The target is SarZ, a bacterial helix-turn-helix transcriptional regulator. The site is a mostly helical surface combining acidic side chains with a hydrophobic patch, and the binder is an antibody Fv. All structures and binding outcomes here are computed, with nothing measured.

Target sequence: MANELLKLENQLCFSLYASTRQMTKIYRPLLKELNITYPQYLTLLVLWEVQTISVKSLGERLFLDSGTLTPMLKRMEENGLITRVRSTSDERVVEISLTKKGIQAEDKAESIPVNFIKHLNLEEEEFLQLKKILAKMMDNFDK

Starting heavy and light chains: VH: EVQLQQSGAELVKPGASVKLSCTASGFTITNYKMHWVKQRPEQGLEWIGRINLRAGTTKYDPKFQGKATITADTSSNSAYLQLSSLTSEDTAVYYCSRNDRSLTMAYWGQGTLVTVSA VL: DIQMTQSPSSLSASLGGKVTITCKASQDIYFVRAWYQHKPGKGPRLLIHYFNQLAPGIPSRFSGSGSGRDYSFSISNLEPEDIATYYCLQYVDGPTFGGGTKLEIK

A model of the two together, with the target as the first chain:
Amino acid sequence: MANELLKLENQLCFSLYASTRQMTKIYRPLLKELNITYPQYLTLLVLWEVQTISVKSLGERLFLDSGTLTPMLKRMEENGLITRVRSTSDERVVEISLTKKGIQAEDKAESIPVNFIKHLNLEEEEFLQLKKILAKMMDNFDK
Amino acid sequence: EVQLQQSGAELVKPGASVKLSCTASGFTITNYKMHWVKQRPEQGLEWIGRINLRAGTTKYDPKFQGKATITADTSSNSAYLQLSSLTSEDTAVYYCSRNDRSLTMAYWGQGTLVTVSA
Amino acid sequence: DIQMTQSPSSLSASLGGKVTITCKASQDIYFVRAWYQHKPGKGPRLLIHYFNQLAPGIPSRFSGSGSGRDYSFSISNLEPEDIATYYCLQYVDGPTFGGGTKLEIK
């Protein structure tokens, strides 16, 4: 006899988890022209904003640890999108910077957010409310 | 204090060319997209094109291909719009603009009137 | 090409009143539009950008709504400084502007 609280359909955590996986599948064809994965796309979004960032700060922005970041960043460097160098002021700090190819990828990426939003099929009010609720949840988790 | 200061009004003859300037202060144009917009009363505002100095790319509305050439000079922190083979249809006010972080044209120059008259 | 059909071309309204301007896109532009105010002798002023967000310094009496191809923009509690021409813009492709709406306050 299943407990109502333990039914899968009643789990908000599963709803978030499943939605995230489905979002990644939607992004895959959109990201194909750039030959990047979804986490690599998120990294580029940060770098298009700030140009240069430490691996530590990137991890804080993306909620990812170094075990996840290092293999991904190595692959991005191999594809010519970024460079990784140790800071001249502190050898423990590895800095990530865009290459020219990485900078130019922004123009190719301009359509990606619009095409993704089309798949959501949400009213604008619903979209804005969802972002607000998720931000509130993230603020609460950070404690 | 982002400011875009445009060059003065131009009175030019049909068939000539004109080059308009837009000088930025409070920011460096190399980090932004610089847009040009045409305004005639009958058609309202028309986007001409933009230059992305970081990427080294330009983009134009098809209606302005061959009519407009957008360039920039990082040493003077200025963008330029050149209009060729002028006709009366080119009589308009021309605006330069810079995007904000949302890629929307957020900062605008005061406009430059171009009058094409025989 | 995405065309923006803006209406009406002109409006007259009373101080303290409310006006609504519409734009119809030739195809879906969903979140990717903006609204501008334009006064003679100045460059356009951004009022509302994508996701219906107000630009910095723009009061909340300016608002937007819509979905799909049909979008509207409203000004409530009209003030004398609202005398201007208003434009919608899509920037999914192009971008392209609407034809403009001239607002007069009687």
């Amino acid at each position: 006899m299943a407990n109502e609280l333990l039914k899968l359909e009643n789990q908000l955590c599963f709803s978030l988890y499943a939605s995230t996986r489905q979002m990644t599948k939607i992004y895959r064809p959109l990201l194909k022209e750039l030959n990047i994965t979804y986490p690599q796309y998120l990294t580029l979004l940060v770098l298009w904003e700030v140009q240069t960032i430490s691996v530590k700060s990137l991890g804080e922005r993306l909620f990812l640890d170094s075990g996840t970041l290092t293999p991904m960043l190595k692959r991005m460097e191999e594809n010519g999108l970024i460079t990784r160098v140790r800071s001249t002021s502190d050898e423990r700090v590895v800095e990530i910077s865009l290459t020219k190819k990485g900078i130019q990828a922004e123009d190719k990426a301009e359509s990606i957010p619009v095409n993704f939003i089309k798949h959501l099929n949400l009213e604008e009010e619903e979209f804005l409310q969802l972002k607000k609720i998720l931000a509130k949840m993230m603020d609460n988790f950070d404690k | 204090e982002v400011q875009l200061q445009q060059s003065g009004a131009e009175l030019v003859k049909p068939g000539a060319s004109v080059k308009l300037s837009c000088t930025a202060s409070g920011f460096t144009i190399t980090n932004y997209k610089m847009h040009w917009v045409k305004q005639r009363p009958e058609q309202g505002l028309e986007w001409i094109g933009r230059i992305n100095l970081r990427a080294g790319t330009t983009k134009y509305d098809p209606k302005f291909q061959g009519k407009a050439t957008i360039t920039a000079d990082t040493s003077s922190n200025s963008a330029y719009l050149q209009l060729s083979s002028l006709t009366s249809e080119d009589t308009a006010v021309y605006y330069c603009s810079r995007n904000d972080r949302s890629l929307t044209m957020a900062y605008w120059g005061q406009g430059t009137l171009v009058t094409v008259s025989a | 090409d995405i065309q923006m059909t803006q209406s009406p071309s002109s409006l007259s309204a009373s101080l303290g009143g409310k006006v609504t301007i519409t734009c119809k896109a030739s195809q879906d532009i969903y979140f990717v539009r903006a609204w501008y105010q334009h006064k003679p002798g100045k460059g356009p002023r951004l009022l509302i950008h994508y996701f219906n967000q107000l630009a910095p310094g723009i009061p909340s009496r300016f608002s937007g709504s819509g979905s799909g191809r049909d979008y509207s923009f409203s000004i409530s509690n009209l003030e004398p400084e609202d005398i201007a021409t208003y434009y919608c813009l899509q920037y999914v492709d192009g971008p392209t502007f609407g034809g403009g709406t001239k607002l007069e306050i009687k």

Numbering runs sequentially along each chain, and binder residues are marked heavy or light. At the start, the heavy chain makes mostly polar contacts around target Gln51, Gln104, Asp107 and Glu110. The light chain covers target Val114, Ile117, Phe127 and Leu128 and pairs with Glu124. Each trial is compared with the baseline, the best design up to that point.

Trial 1 combines heavy Arg50Asn with light Arg33Tyr, and computed binding goes down. The arginines formed salt bridges with target Asp107 and Glu124 respectively, which neutral replacements cannot do. The variant has no reliable docked position, and the blame can't be divided between the changes.

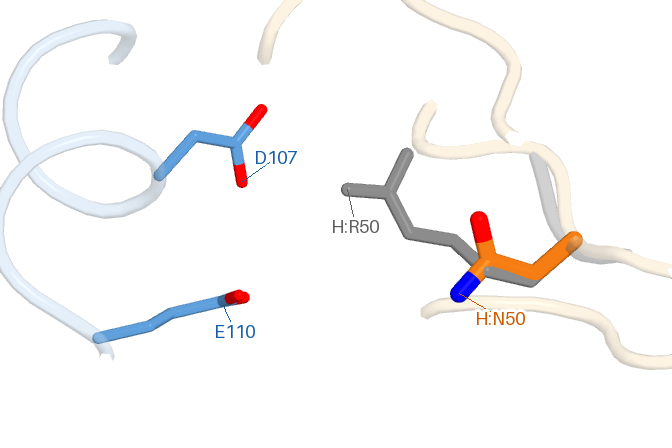
Heavy Arg50Asn overlaid on the earlier pose near target Asp107 and Glu110, with the old side chain gray, the new one orange and target residues blue. Here and below, any dashes link polar atoms that lie close in one sampled model; the discussion ignores those that don't recur across predictions.

Trial 2, light Arg33Asn alone, is expected to reduce affinity. Asparagine is short and uncharged, so losing the salt bridge to target Glu124 is the likely cause, though the new pose is too uncertain to inspect.

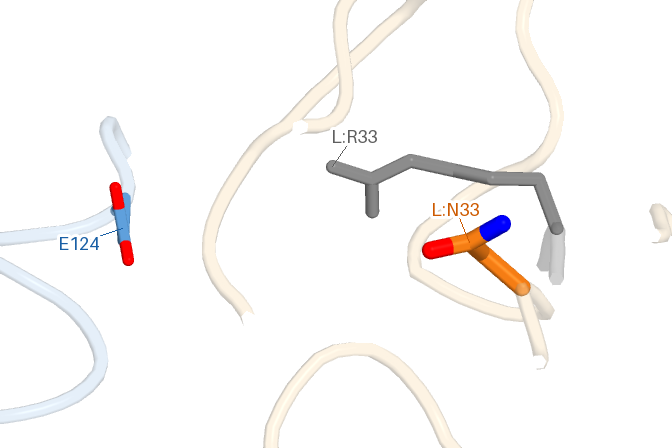
Light Arg33Asn beside target Glu124.

In trial 3, heavy Arg54Leu plus heavy Thr57Tyr is predicted to be harmful. Heavy Arg54 hydrogen-bonded to target Gln51 and paired with Glu106, while heavy Thr57 hydrogen-bonded to target Asp107. Leucine has no polar group and tyrosine is much bulkier than threonine, so either could be at fault. No dependable complex emerges.

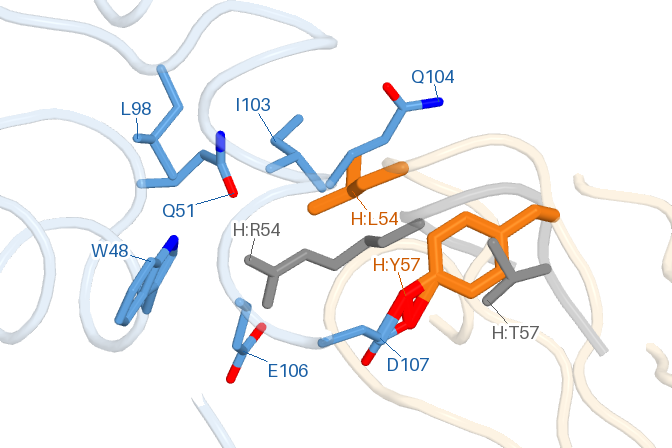
Heavy Arg54Leu and Thr57Tyr among target residues including Gln51, Glu106 and Asp107.

Trial 4 brings light Arg33Met and light Phe51Tyr, and computed binding drops. Methionine keeps length but loses the charge facing target Glu124, and tyrosine adds a hydroxyl to a ring that lay against target Ile117, Phe127 and Leu128. With the pose unresolved and two changes at once, the tyrosine can't be judged separately.

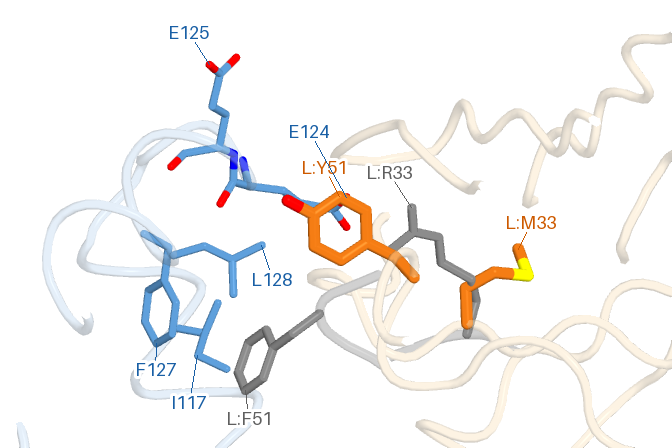
Light Phe51Tyr and Arg33Met overlaid on the earlier pose near target Ile117, Glu124, Phe127 and Leu128.

Light Tyr30Asp, in trial 5, is expected to reduce affinity. The ring rested on target Ile117, and a small carboxylate is plausibly a poor cover for that greasy side chain. The model can't place this variant with confidence.

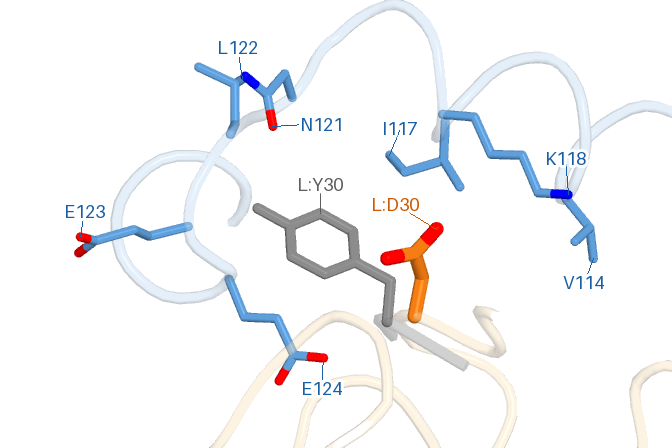
Light Tyr30Asp near target Val114, Ile117 and Lys118.

Trial 6 is heavy Ala55Asp, which is predicted to be harmful. Alanine sat against target Gln104, with a backbone hydrogen bond between them. Aspartate may crowd that spot or repel nearby target Asp107, but the docking is too doubtful to say.

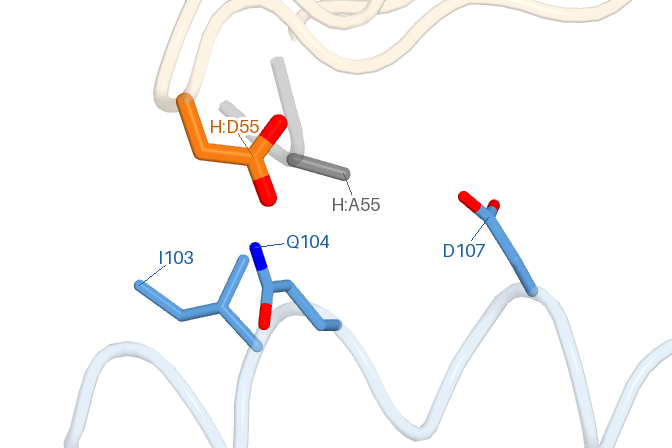
Heavy Ala55Asp with target Ile103, Gln104 and Asp107.

With light Phe51Leu in trial 7, computed binding goes up. Leucine keeps the contacts with target Phe127 and Leu128 but gives up Ile117. Elsewhere, heavy Thr57 loses its hydrogen bond to target Asp107, and heavy Arg101 loses its hold on target Glu49. These losses don't explain a gain, though a flexible aliphatic side chain may fit better than a flat ring. This becomes the baseline.

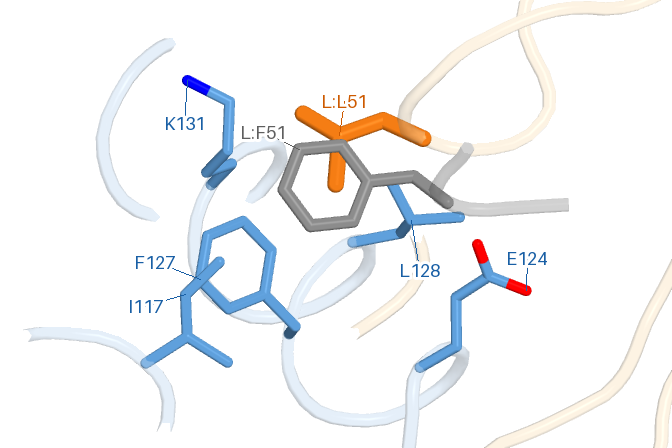
Light Phe51Leu near target Ile117, Phe127, Leu128 and Lys131.

Trial 8, light Val32Trp, is expected to enhance affinity. Valine only grazed target Val114 in the baseline, whereas the indole spreads over Pro113, Val114 and Ile117, probably burying more hydrophobic surface. Heavy Thr57 regains its bond to target Asp107, light Asn52 bonds to target Glu124, and light Val92 meets target Val114, while light Phe31 and Ser67 leave target Glu123. The tryptophan is carried forward.

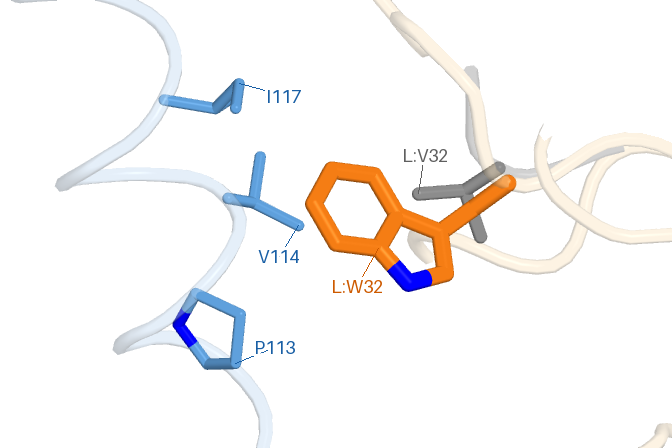
Light Val32Trp against target Pro113, Val114 and Ile117.

Trial 9 tests light Leu51Met, and computed binding hardly moves. Both side chains touch target Phe127, Leu128 and Lys131, as suits two similarly sized aliphatic residues. Light Phe31 picks up target Leu128 without evident benefit, and leucine stays.

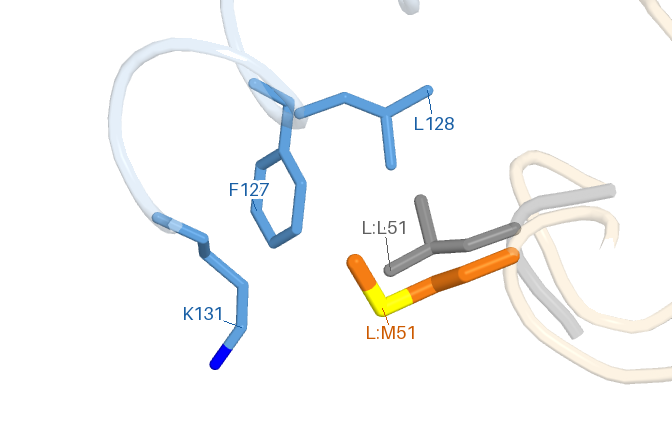
Light Leu51Met with target Phe127, Leu128 and Lys131.

In trial 10, light Tyr30Ser is predicted to be harmful. Tyrosine now spans target Val114, Ile117 and Lys118, while serine just brushes Ile117. Together with the aspartate result, this suggests the position needs a large side chain to cover the patch.

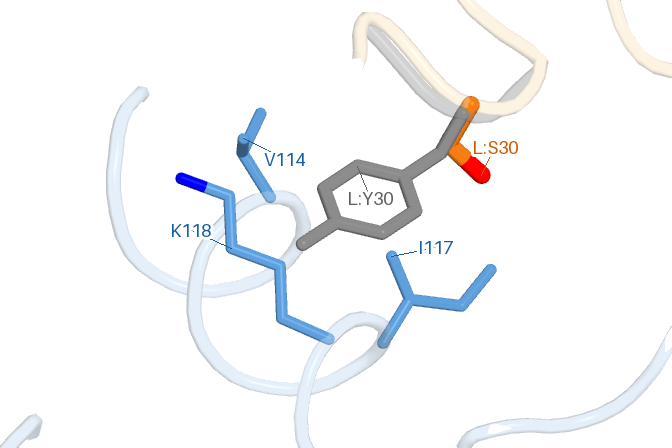
Light Tyr30Ser with target Val114, Ile117 and Lys118.

Trial 11 restores the original residue with light Leu51Phe, and computed binding goes down. The ring contacts target Phe127 and Leu128 but misses Lys131, which leucine and methionine both reach. The preference for an aliphatic side chain thus holds with light Trp32 present, perhaps because of shape.

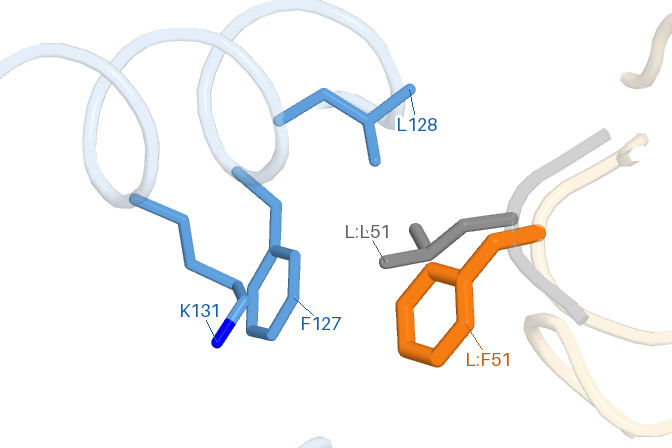
Light Leu51Phe with target Phe127, Leu128 and Lys131.

Heavy Gly56Glu and heavy Arg101Tyr come together in trial 12 and are expected to enhance affinity. Glycine had no stable contact, but glutamate lies along target Lys100 and forms a salt bridge with it. Arginine was barely reaching target Glu49, whereas tyrosine settles against both Trp48 and Glu49. Either or both could account for the gain, and both join the baseline.

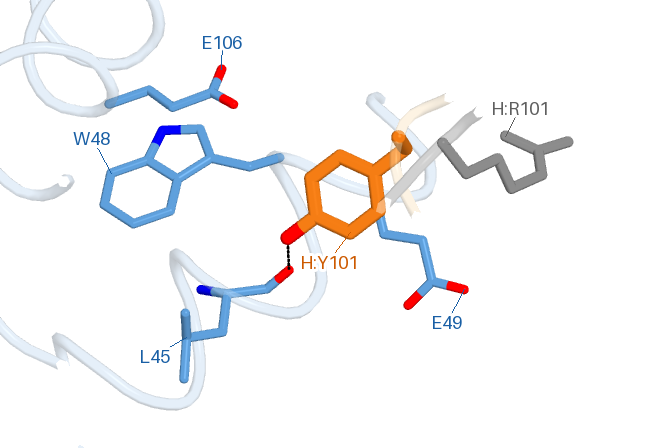
Heavy Arg101Tyr near target Leu45, Trp48, Glu49 and Glu106.

Trial 13 is light Arg33Gly, and computed binding falls sharply. Glycine removes the side chain that paired with target Glu124 and may loosen the loop too, and no trustworthy pose remains. Every variant lacking this arginine has scored lower, which points to the charge pair.

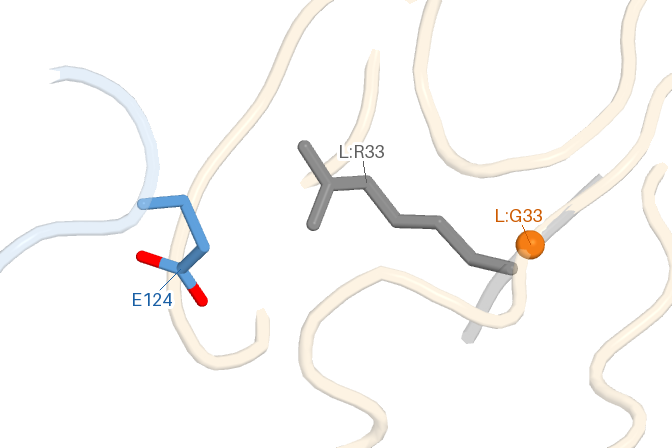
Light Arg33Gly beside target Glu124.

Heavy Asn52Met, in trial 14, is predicted to be harmless but no help. The asparagine's starting hydrogen bond to target Asp107 is no longer steady in this baseline, and methionine only skims target Ile103. Little seems lost or gained, and the baseline stands.

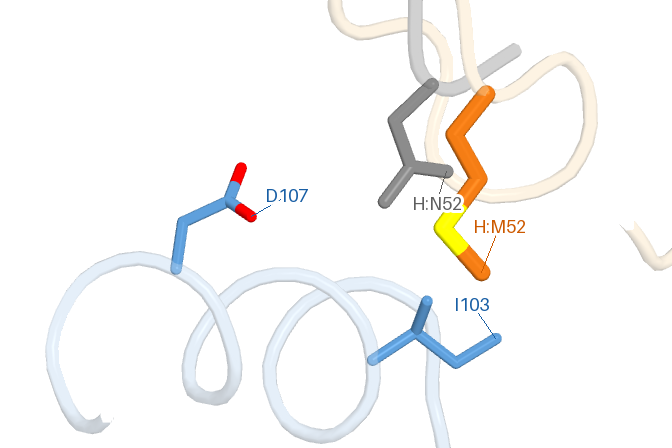
Heavy Asn52Met near target Ile103 and Asp107.

Trial 15 pairs heavy Arg54Val with heavy Thr57Ala and is expected to reduce affinity. Valine keeps arginine's contact with target Ile103 but loses Gln51, and alanine cannot hydrogen-bond to target Asp107. New salt bridges from heavy Lys33 to target Asp107 and from heavy Arg50 to target Glu110 don't make up for it. As in trial 3, the two positions change together, so their shares are unknown.

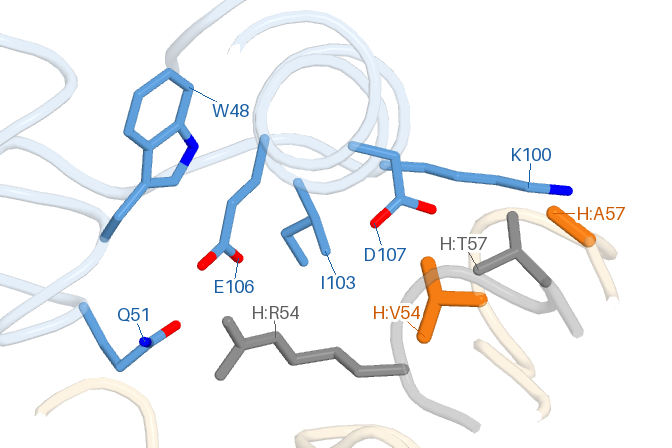
Heavy Arg54Val and Thr57Ala near target Gln51, Ile103 and Asp107.

In trial 16, heavy Leu103Ala with light Asn52Gly leaves computed binding about level. Heavy position 103 has no lasting target contact either way. Glycine gives up the hydrogen bond to target Glu124, while light Ser67 gains one to target Glu123, so the lost bond may be dispensable or compensated. Neither change is kept.

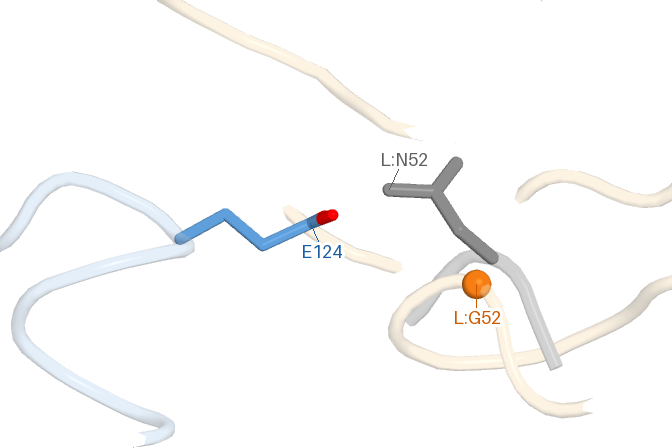
Light Asn52Gly beside target Glu124.

Trial 17, light Tyr50Val, is predicted to be neutral. Tyrosine made only a glancing contact with target Phe127 and valine makes no steady one, while light Phe31 gains target Leu128. The position looks peripheral, and the baseline is unchanged.

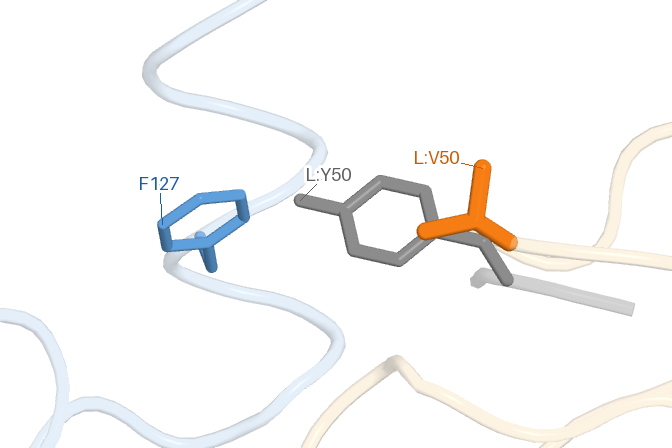
Light Tyr50Val near target Phe127.

The best design is the one from trial 12, carrying light Phe51Leu, light Val32Trp, heavy Gly56Glu and heavy Arg101Tyr. Its predicted binding is far better than the start's, with moderate confidence in the modelled interface.

Its heavy and light chains: VH: EVQLQQSGAELVKPGASVKLSCTASGFTITNYKMHWVKQRPEQGLEWIGRINLRAETTKYDPKFQGKATITADTSSNSAYLQLSSLTSEDTAVYYCSRNDYSLTMAYWGQGTLVTVSA VL: DIQMTQSPSSLSASLGGKVTITCKASQDIYFWRAWYQHKPGKGPRLLIHYLNQLAPGIPSRFSGSGSGRDYSFSISNLEPEDIATYYCLQYVDGPTFGGGTKLEIK

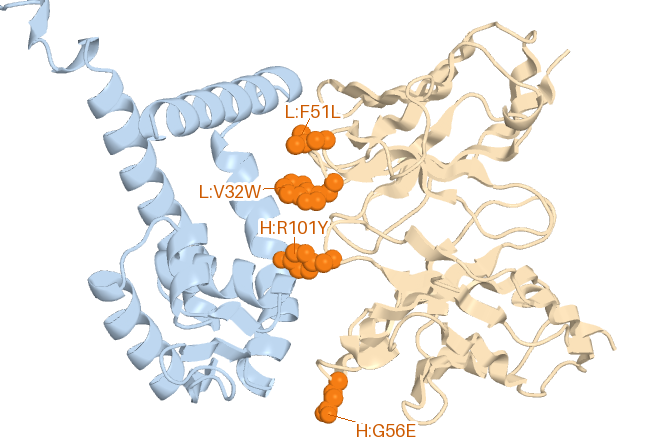
The whole final complex, with the target pale blue, the binder pale orange and side chains that differ from the start as orange spheres.

For this target, the predictions favor broad hydrophobic cover from the light chain. That means large aromatics at light 30 and 32 over target Pro113, Val114 and Ile117, and leucine or methionine at light 51 against target Phe127 and Leu128. Light Arg33 opposite target Glu124 is the best-supported charge pair. Light Phe31 and Val92 also contact the patch but were never varied.

On the heavy chain, the predictions favor polar partners: Arg50 and Thr57 for target Asp107, Arg54 for target Gln51, and Glu56 for target Lys100, along with Tyr101 against target Trp48. All of these were tested only in paired changes, and heavy Lys33, which pairs with target Glu110, was not tested. Heavy 52, heavy 103, light 50 and light 52 appear to tolerate the substitutions tried. The things to avoid are losing the arginine at light 33, small polar residues at light 30, phenylalanine at light 51, aspartate in place of heavy Ala55, and replacing heavy Arg54 and Thr57 together.